Biochemist: Our target is a Rhizobium response regulator receiver domain-containing protein, and the binder is a 65-residue minibinder.

Target: MPSTSALEGTVVIVQDEADIARRLELALSQAGATVFVTSAIRETVDLMWSLKPSAVLLDPVPDTVGALFLAAQAKEQGIVLIHHADGDQGPCDIRVARTRGASAVVDALVARFPADA

Starting design: DELEELRALLRRAAEKGDEEVAYIYNLAFGGENERIAQAFLRFFRDEATEEQKEKLKKALEEILQ

Here is the predicted structure of the unmutated complex.
């Protein structure tokens, strides 16, 4: 019985508000992703180096220094950077409005990481 | 130039003990992650908007005050 694990084999770091991060973790895990939740930019940076994730989902406000550094690091490592936020809070590869739920994030990642690759 | 000014601001802010800036500065410029240092400098020079550059400089200057 294969699950619809569209994101199996992907590693995703989620840095967001606690409530939102938990919903994202549940949705992404249900799609097959391995999810790490962080609450601080420093923790996210550490995991980007050690895990080499497929994607990082981030709310970069209010840490401007860390947010710009993460964007540069993600680009250098080829990591997909996702902002789950309203408005322009800096560079990213995918922007999902906060009013759209976790399923929109899952859909965006499935489109970016098709299973037949 | 603009990149050297940024590096100097980051260094000074890290030296004042801001924990997160010190972590980022040492990761990028501590000598063992030259690829990351160059990626950050390229991003600042080539991809960051003027608004983003100003926000970064302002944040660093606030730490230095």
């Amino acid at each position: 019985m294969p699950s619809t694990s569209a994101l199996e084999g992907t590693v995703v770091i989620v840095q967001d508000e606690a409530d939102i991060a938990r919903r994202l973790e549940l949705a992404l895990s249900q799609a097959g992703a391995t999810v790490f939740v962080t609450s601080a930019i420093r923790e996210t940076v550490d995991l980007m180096w050690s895990l080499k994730p497929s994607a990082v989902l981030l709310d970069p406000v209010p840490d401007t220094v860390g947010a710009l550094f993460l964007a540069a690091q993600a680009k250098e490592q080829g990591i997909v950077l996702i902002h789950h936020a309203d408005g322009d809070q800096g560079p990213c590869d995918i922007r999902v409005a906060r009013t759209r739920g976790a399923s929109a994030v899952v859909d965006a990642l499935v489109a970016r990481f098709p299973a037949d690759a | 130039d603009e990149l050297e000014e940024l590096r100097a601001l980051l260094r000074r802010a890290a030296e004042k003990g801001d924990e997160e800036v010190a972590y980022i500065y040492n990761l990028a410029f501590g000598g063992e992650n030259e690829r990351i240092a160059q990626a950050f400098l390229r991003f600042f020079r080539d991809e960051a908007t003027e608004e983003q550059k100003e926000k970064l400089k302002k944040a660093l200057e606030e730490i230095l005050q």

How does it sit?

Structural biologist: Binder helix 2 lies against target I41, R42, V45, V65 and F69. Helix 3 covers target W49 and the helical face from L68 to E76, while helix 4 meets target V65 and L68. All structures and binding outcomes here are computer predictions, not measurements. Each trial swaps binder residues in the reference, the best design so far.

Biochemist: The first trial is Y23D+A28D+Q52A. Y23 touches target R42 and V45, Q52 touches target L68, and A28 has no steady partner. Is this likely to strengthen binding?

Structural biologist: No, it is predicted to weaken it. No reliable pose emerges, so the contacts cannot explain why, and no swap can be singled out.

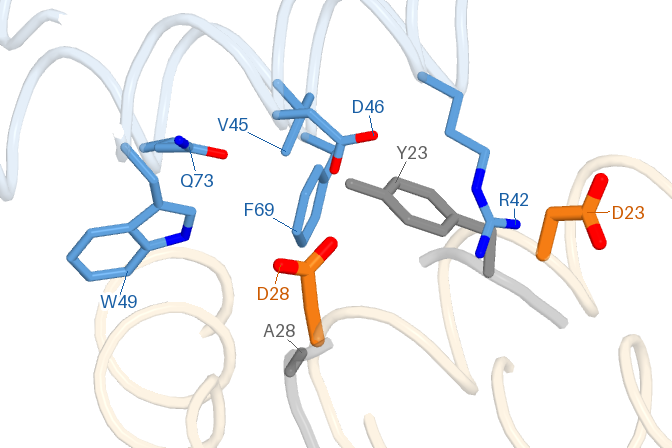
Y23D+A28D near target R42, V45, W49 and F69, with old side chains gray, new ones orange and target residues blue. These views use one predicted model apiece and draw its polar contacts as dashes; the text counts only contacts that most of the models share.

Biochemist: Does Y23F, at that same contact with target R42 and V45, hurt or help?

Structural biologist: Neither, by prediction. Phenylalanine keeps both partners, suggesting the hydroxyl is dispensable. The reference retains tyrosine.

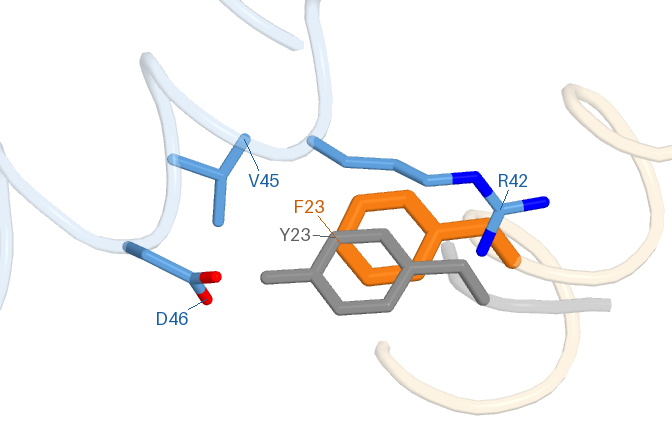
Y23F beside target R42, V45 and D46.

Biochemist: Take E20T+F43Y+E47T. E20 rests on target I41 near D63, F43 nestles among target L68, A71, A72 and P91, and E47 forms a salt bridge with target K75. Is the binder less effective?

Structural biologist: Yes, it is predicted to be. Its placement is uncertain, leaving the cause unresolved.

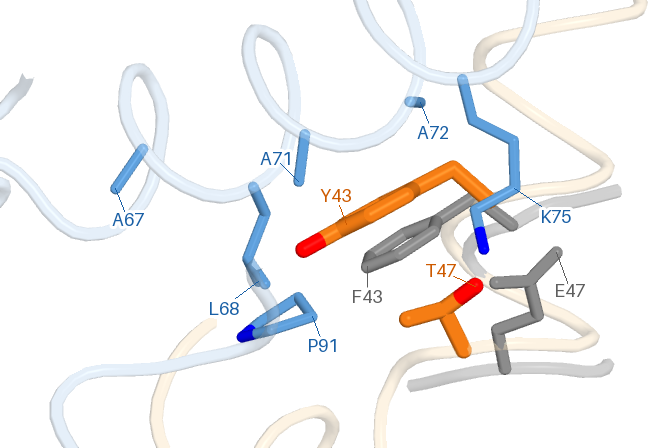
F43Y+E47T laid onto the earlier pose, near target L68, A72, K75 and P91.

Biochemist: E20K reverses the charge beside target I41 and D63. Should we expect improvement?

Structural biologist: No, expect a decline. Lysine might seem suited to an acidic neighbour, but there is no dependable pose to explain the result.

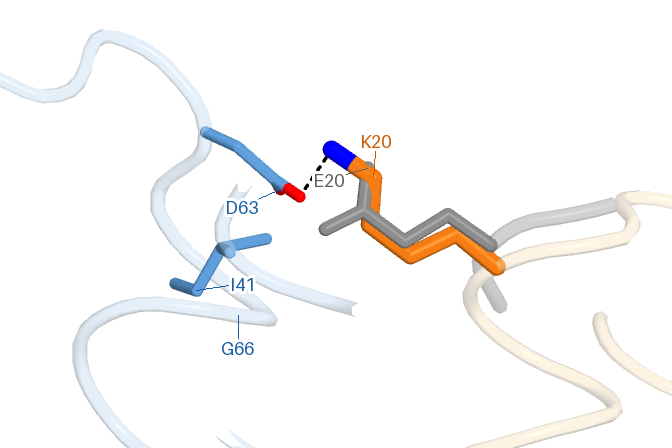
E20K near target I41, D63 and G66.

Biochemist: Consider I36Q+Q52E+L56V. I36 contacts target W49 and F69, Q52 meets target L68, and L56 meets target V65 and L68. Does this hurt binding?

Structural biologist: No, it is predicted to help greatly, and becomes the reference. Q36 keeps target W49 and gains a backbone hydrogen bond with Q73. E52 moves against target P91, while V56 and now F40 touch target L68. The helices may seat better, but the credit belongs to the set.

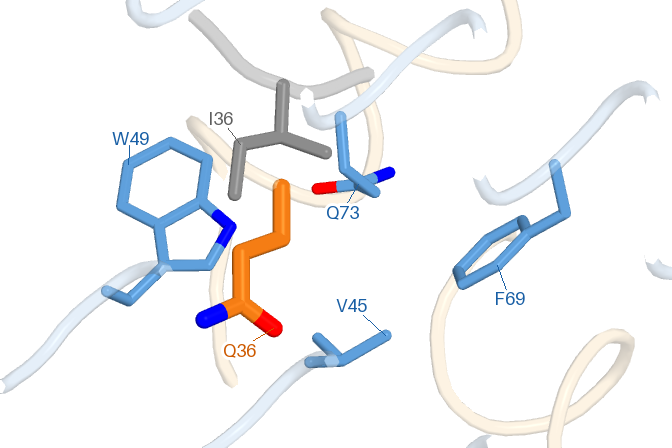
I36Q among target V45, W49, F69 and Q73.

Biochemist: E20 now sits on target I41 near both E17 and D63. With E20T alone, is binding increased, decreased or unchanged?

Structural biologist: Sharply decreased, in the prediction. Threonine removes the like-charge pairing and hydrogen-bonds to target D63, so the contacts do not account for the loss.

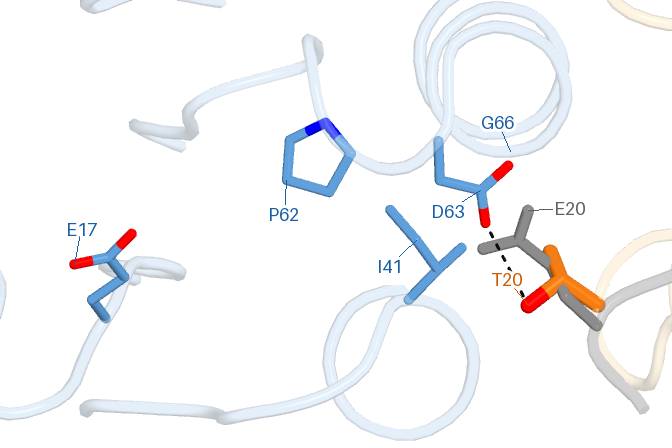
E20T near target E17, I41 and D63.

Biochemist: Next is Q36D+F43Y+E47V. Q36 meets target W49 and Q73, F43 fills the patch between target L68, K75 and P91, and E47 pairs with target K75. Is this predicted to strengthen binding?

Structural biologist: No, predicted binding is much weaker. D36 hydrogen-bonds to target W49, but Y43 loses target P91 and valine cannot form the salt bridge. Either loss could contribute.

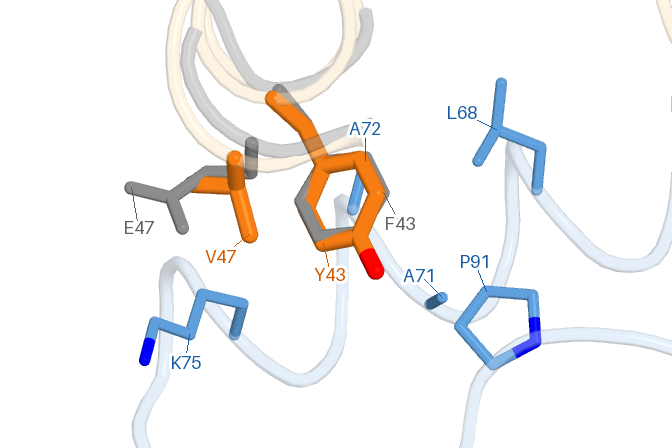
F43Y+E47V beside target L68, A72, K75 and P91.

Biochemist: E20T+Q36A+E52I replaces side chains touching target I41, W49 and P91, respectively. Does it hurt or help?

Structural biologist: It hurts predicted binding badly. T20 bonds to target D63 and I52 adds target L68, but A36 loses target W49, and binder F40 and F44 leave L68. Given its effect alone, E20T might suffice to cause this.

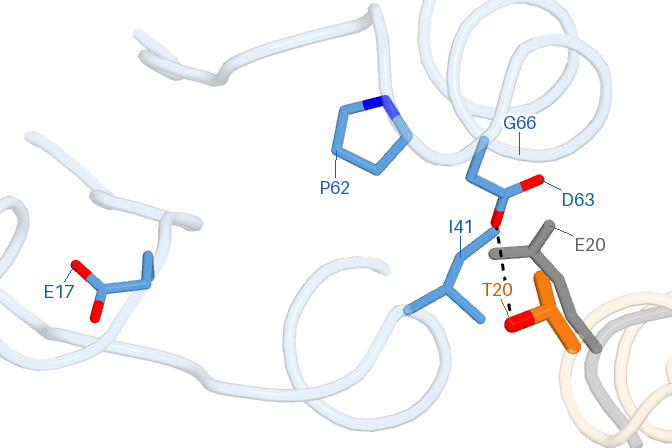
E20T with target E17, I41, P62 and D63.

Biochemist: L27 leans on target F69. Does L27Q make the binder less effective?

Structural biologist: No, it is predicted to be more effective, and L27Q joins the reference. Glutamine still touches target F69, while Q36 gains packing against target Q73 and V56 against target T64. A polar residue here may let the surrounding interface settle more closely.

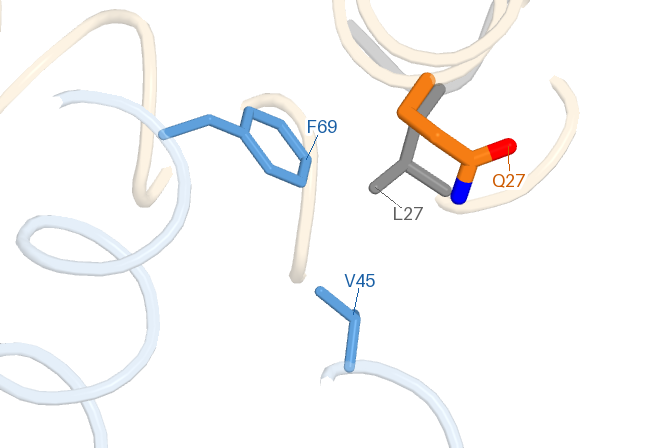
L27Q beside target V45 and F69.

Biochemist: In E2M+E20T+K55R, E2 has no stable partner, E20 touches target I41, and K55 grazes target T64 and D88. Should we expect a gain?

Structural biologist: No, expect a steep decline. M2 finds no partner, T20 and R55 only brush the target, and V56 loses target T64. E20T is again a plausible cause.

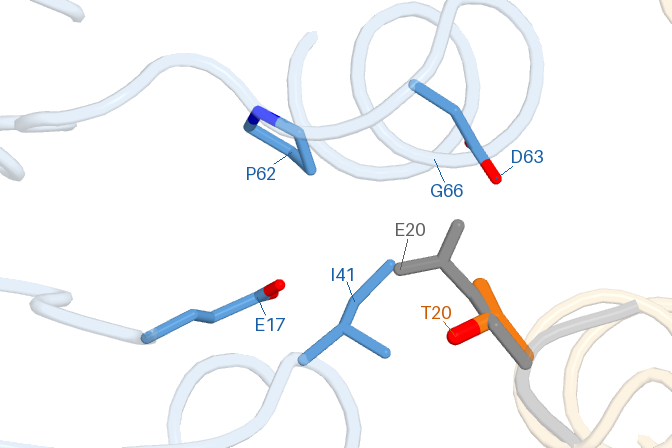
E20T near target I41, D63 and G66.

Biochemist: A59 just skims target T64. Does A59S hurt binding?

Structural biologist: No, predicted binding is essentially unchanged. Serine hydrogen-bonds to target D63, but binder L60 loses target V65, perhaps cancelling the gain. Alanine stays.

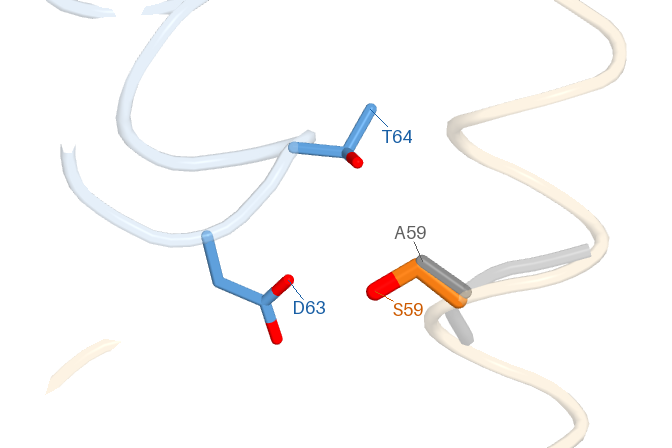
A59S beside target D63 and T64.

Biochemist: E20R replaces the glutamate by target I41, E17 and D63. How would you classify its effect?

Structural biologist: Predicted binding is greatly decreased. Arginine lies against target D63 without a salt bridge and leaves I41. Binder A48 and V56 also lose target L68 and T64, respectively. Glutamate may help position the binder in a way that simple charge matching misses.

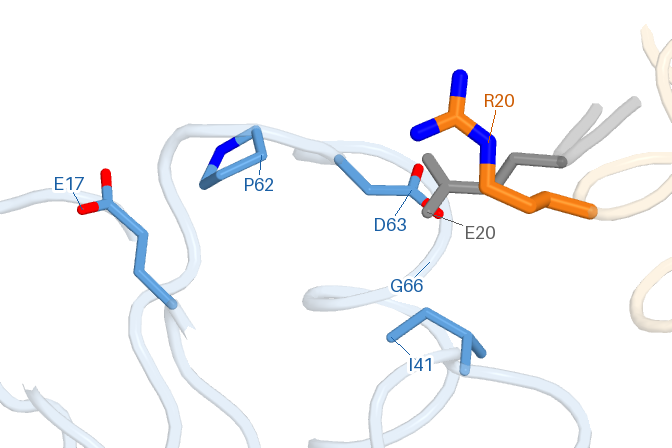
E20R near target E17, I41 and D63.

Biochemist: Now I24E+E47D+K55S. I24 rests on target V65 and F69, E47 bridges to target K75, and K55 brushes target T64 and D88. Is binding likely to strengthen?

Structural biologist: No, it is expected to weaken greatly, and no convincing pose appears. A charge against that hydrophobic patch could be costly, though this trial does not isolate it.

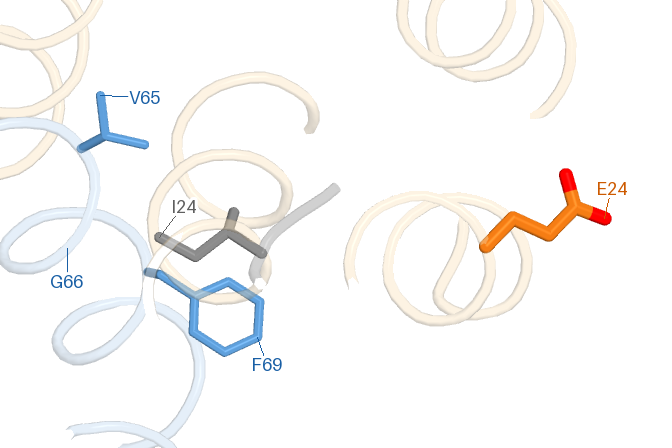
I24E laid onto the earlier pose, beside target V65, G66 and F69.

Biochemist: The binder's R42 forms a salt bridge with target E76. Does R42Y help or hurt?

Structural biologist: It hurts severely in the prediction. Tyrosine finds no lasting contact, and Q36 loses its packing against target Q73. Binder R35 now touches target E76, but apparently cannot replace the lost charge pair.

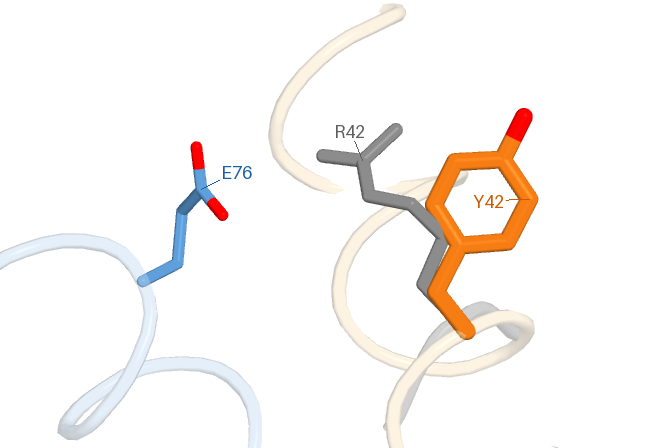
Binder R42Y opposite target E76.

Biochemist: Y23 currently lies against target I41 and R42. Does Y23D alone make the binder less effective?

Structural biologist: Yes, far less, as modelled. Aspartate gains a salt bridge with target R42, yet E20 loses target I41 and I24 shifts off target V65. Since phenylalanine is tolerated, the ring probably helps hold helix 2 in place.

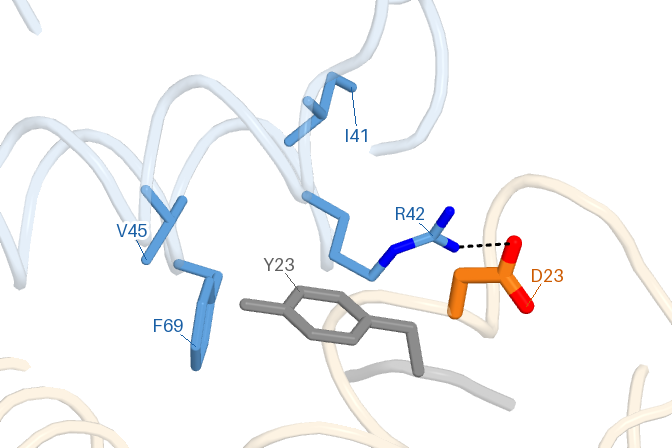
Y23D among target I41, R42, V45 and F69.

Biochemist: For E20Y+Q36H+F44V, the old residues touch target I41, target W49 and Q73, and target L68, respectively. Should the binder improve?

Structural biologist: No, expect a large decline. Y20 spreads over target I41, D63, V65 and G66, and H36 hydrogen-bonds to target W49. However, V44 scarcely reaches target L68, and E52 leaves target P91. Those losses may outweigh the additions, though the swaps' effects cannot be separated.

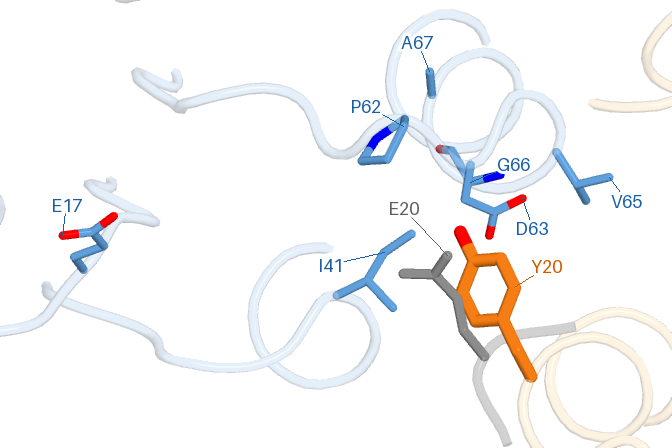
E20Y near target I41, D63, V65 and G66.

Biochemist: E52 rests against target P91. Does E52G hurt binding?

Structural biologist: Yes, predicted binding suffers greatly. Glycine makes no steady contact, and its flexibility may also loosen helix 4.

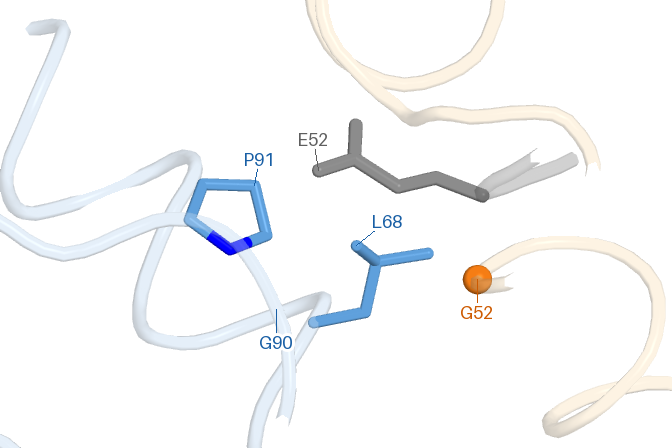
E52G beside target L68, G90 and P91.

Biochemist: Take R35E+E52K+K55R. R35 touches target W49, E52 touches target P91, and K55 skims target T64 and D88. Is binding increased, decreased or unchanged?

Structural biologist: Greatly decreased, as computed. K52 moves to target T64, L68 and Q89, and R55 stays marginal. E35 has no firm partner, and Q36 loses target W49 and its bond with Q73. Together, the swaps may displace that end of helix 3.

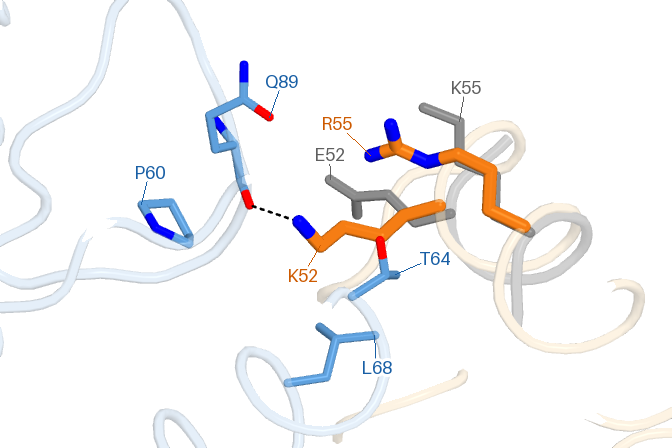
E52K+K55R near target T64, L68 and Q89, with the old binder laid onto the new pose.

Biochemist: L60 sits against target V65. Is L60Y likely to strengthen binding?

Structural biologist: No, it is predicted to weaken it a great deal. Tyrosine still touches target V65, but binder A48 loses target L68. The bulkier ring may nudge helix 4, though the contacts explain little.

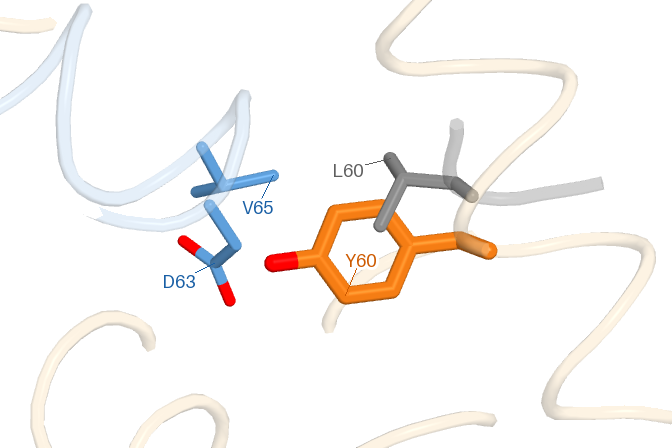
L60Y beside target D63 and V65.

Biochemist: Which design comes out best?

Structural biologist: The one carrying L27Q+I36Q+Q52E+L56V, predicted to bind far better than the start, with a confidently modelled interface.

Final design: DELEELRALLRRAAEKGDEEVAYIYNQAFGGENERQAQAFLRFFRDEATEEEKEKVKKALEEILQ

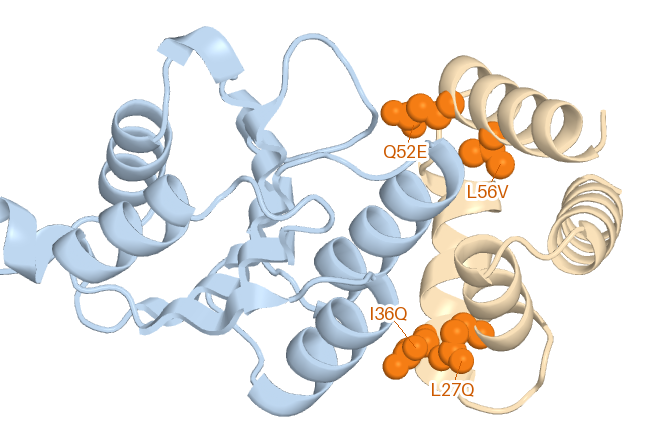
The final complex, with the target pale blue, the binder pale orange and side chains differing from the start as orange spheres.

Biochemist: So what does this target want from a binder?

Structural biologist: The predictions favor a hydrophobic centre, with binder I24, F40, F43, F44, V56 and L60 covering the patch around target V65, L68, F69 and A72. Beside it, they favor an aromatic ring at binder position 23, and salt bridges from binder R42 to target E76 and binder E47 to target K75, although only the former is tested alone.

They also favor glutamine at binder position 27, and Q36, E52 and V56 as a group. Binder E20 is best kept despite its acidic neighbours. The swaps to avoid remove the ring at 23 or the arginine at 42, put glycine at 52, or enlarge 60 to tyrosine. A new hydrogen bond or salt bridge is no reason to expect better binding when it costs existing packing.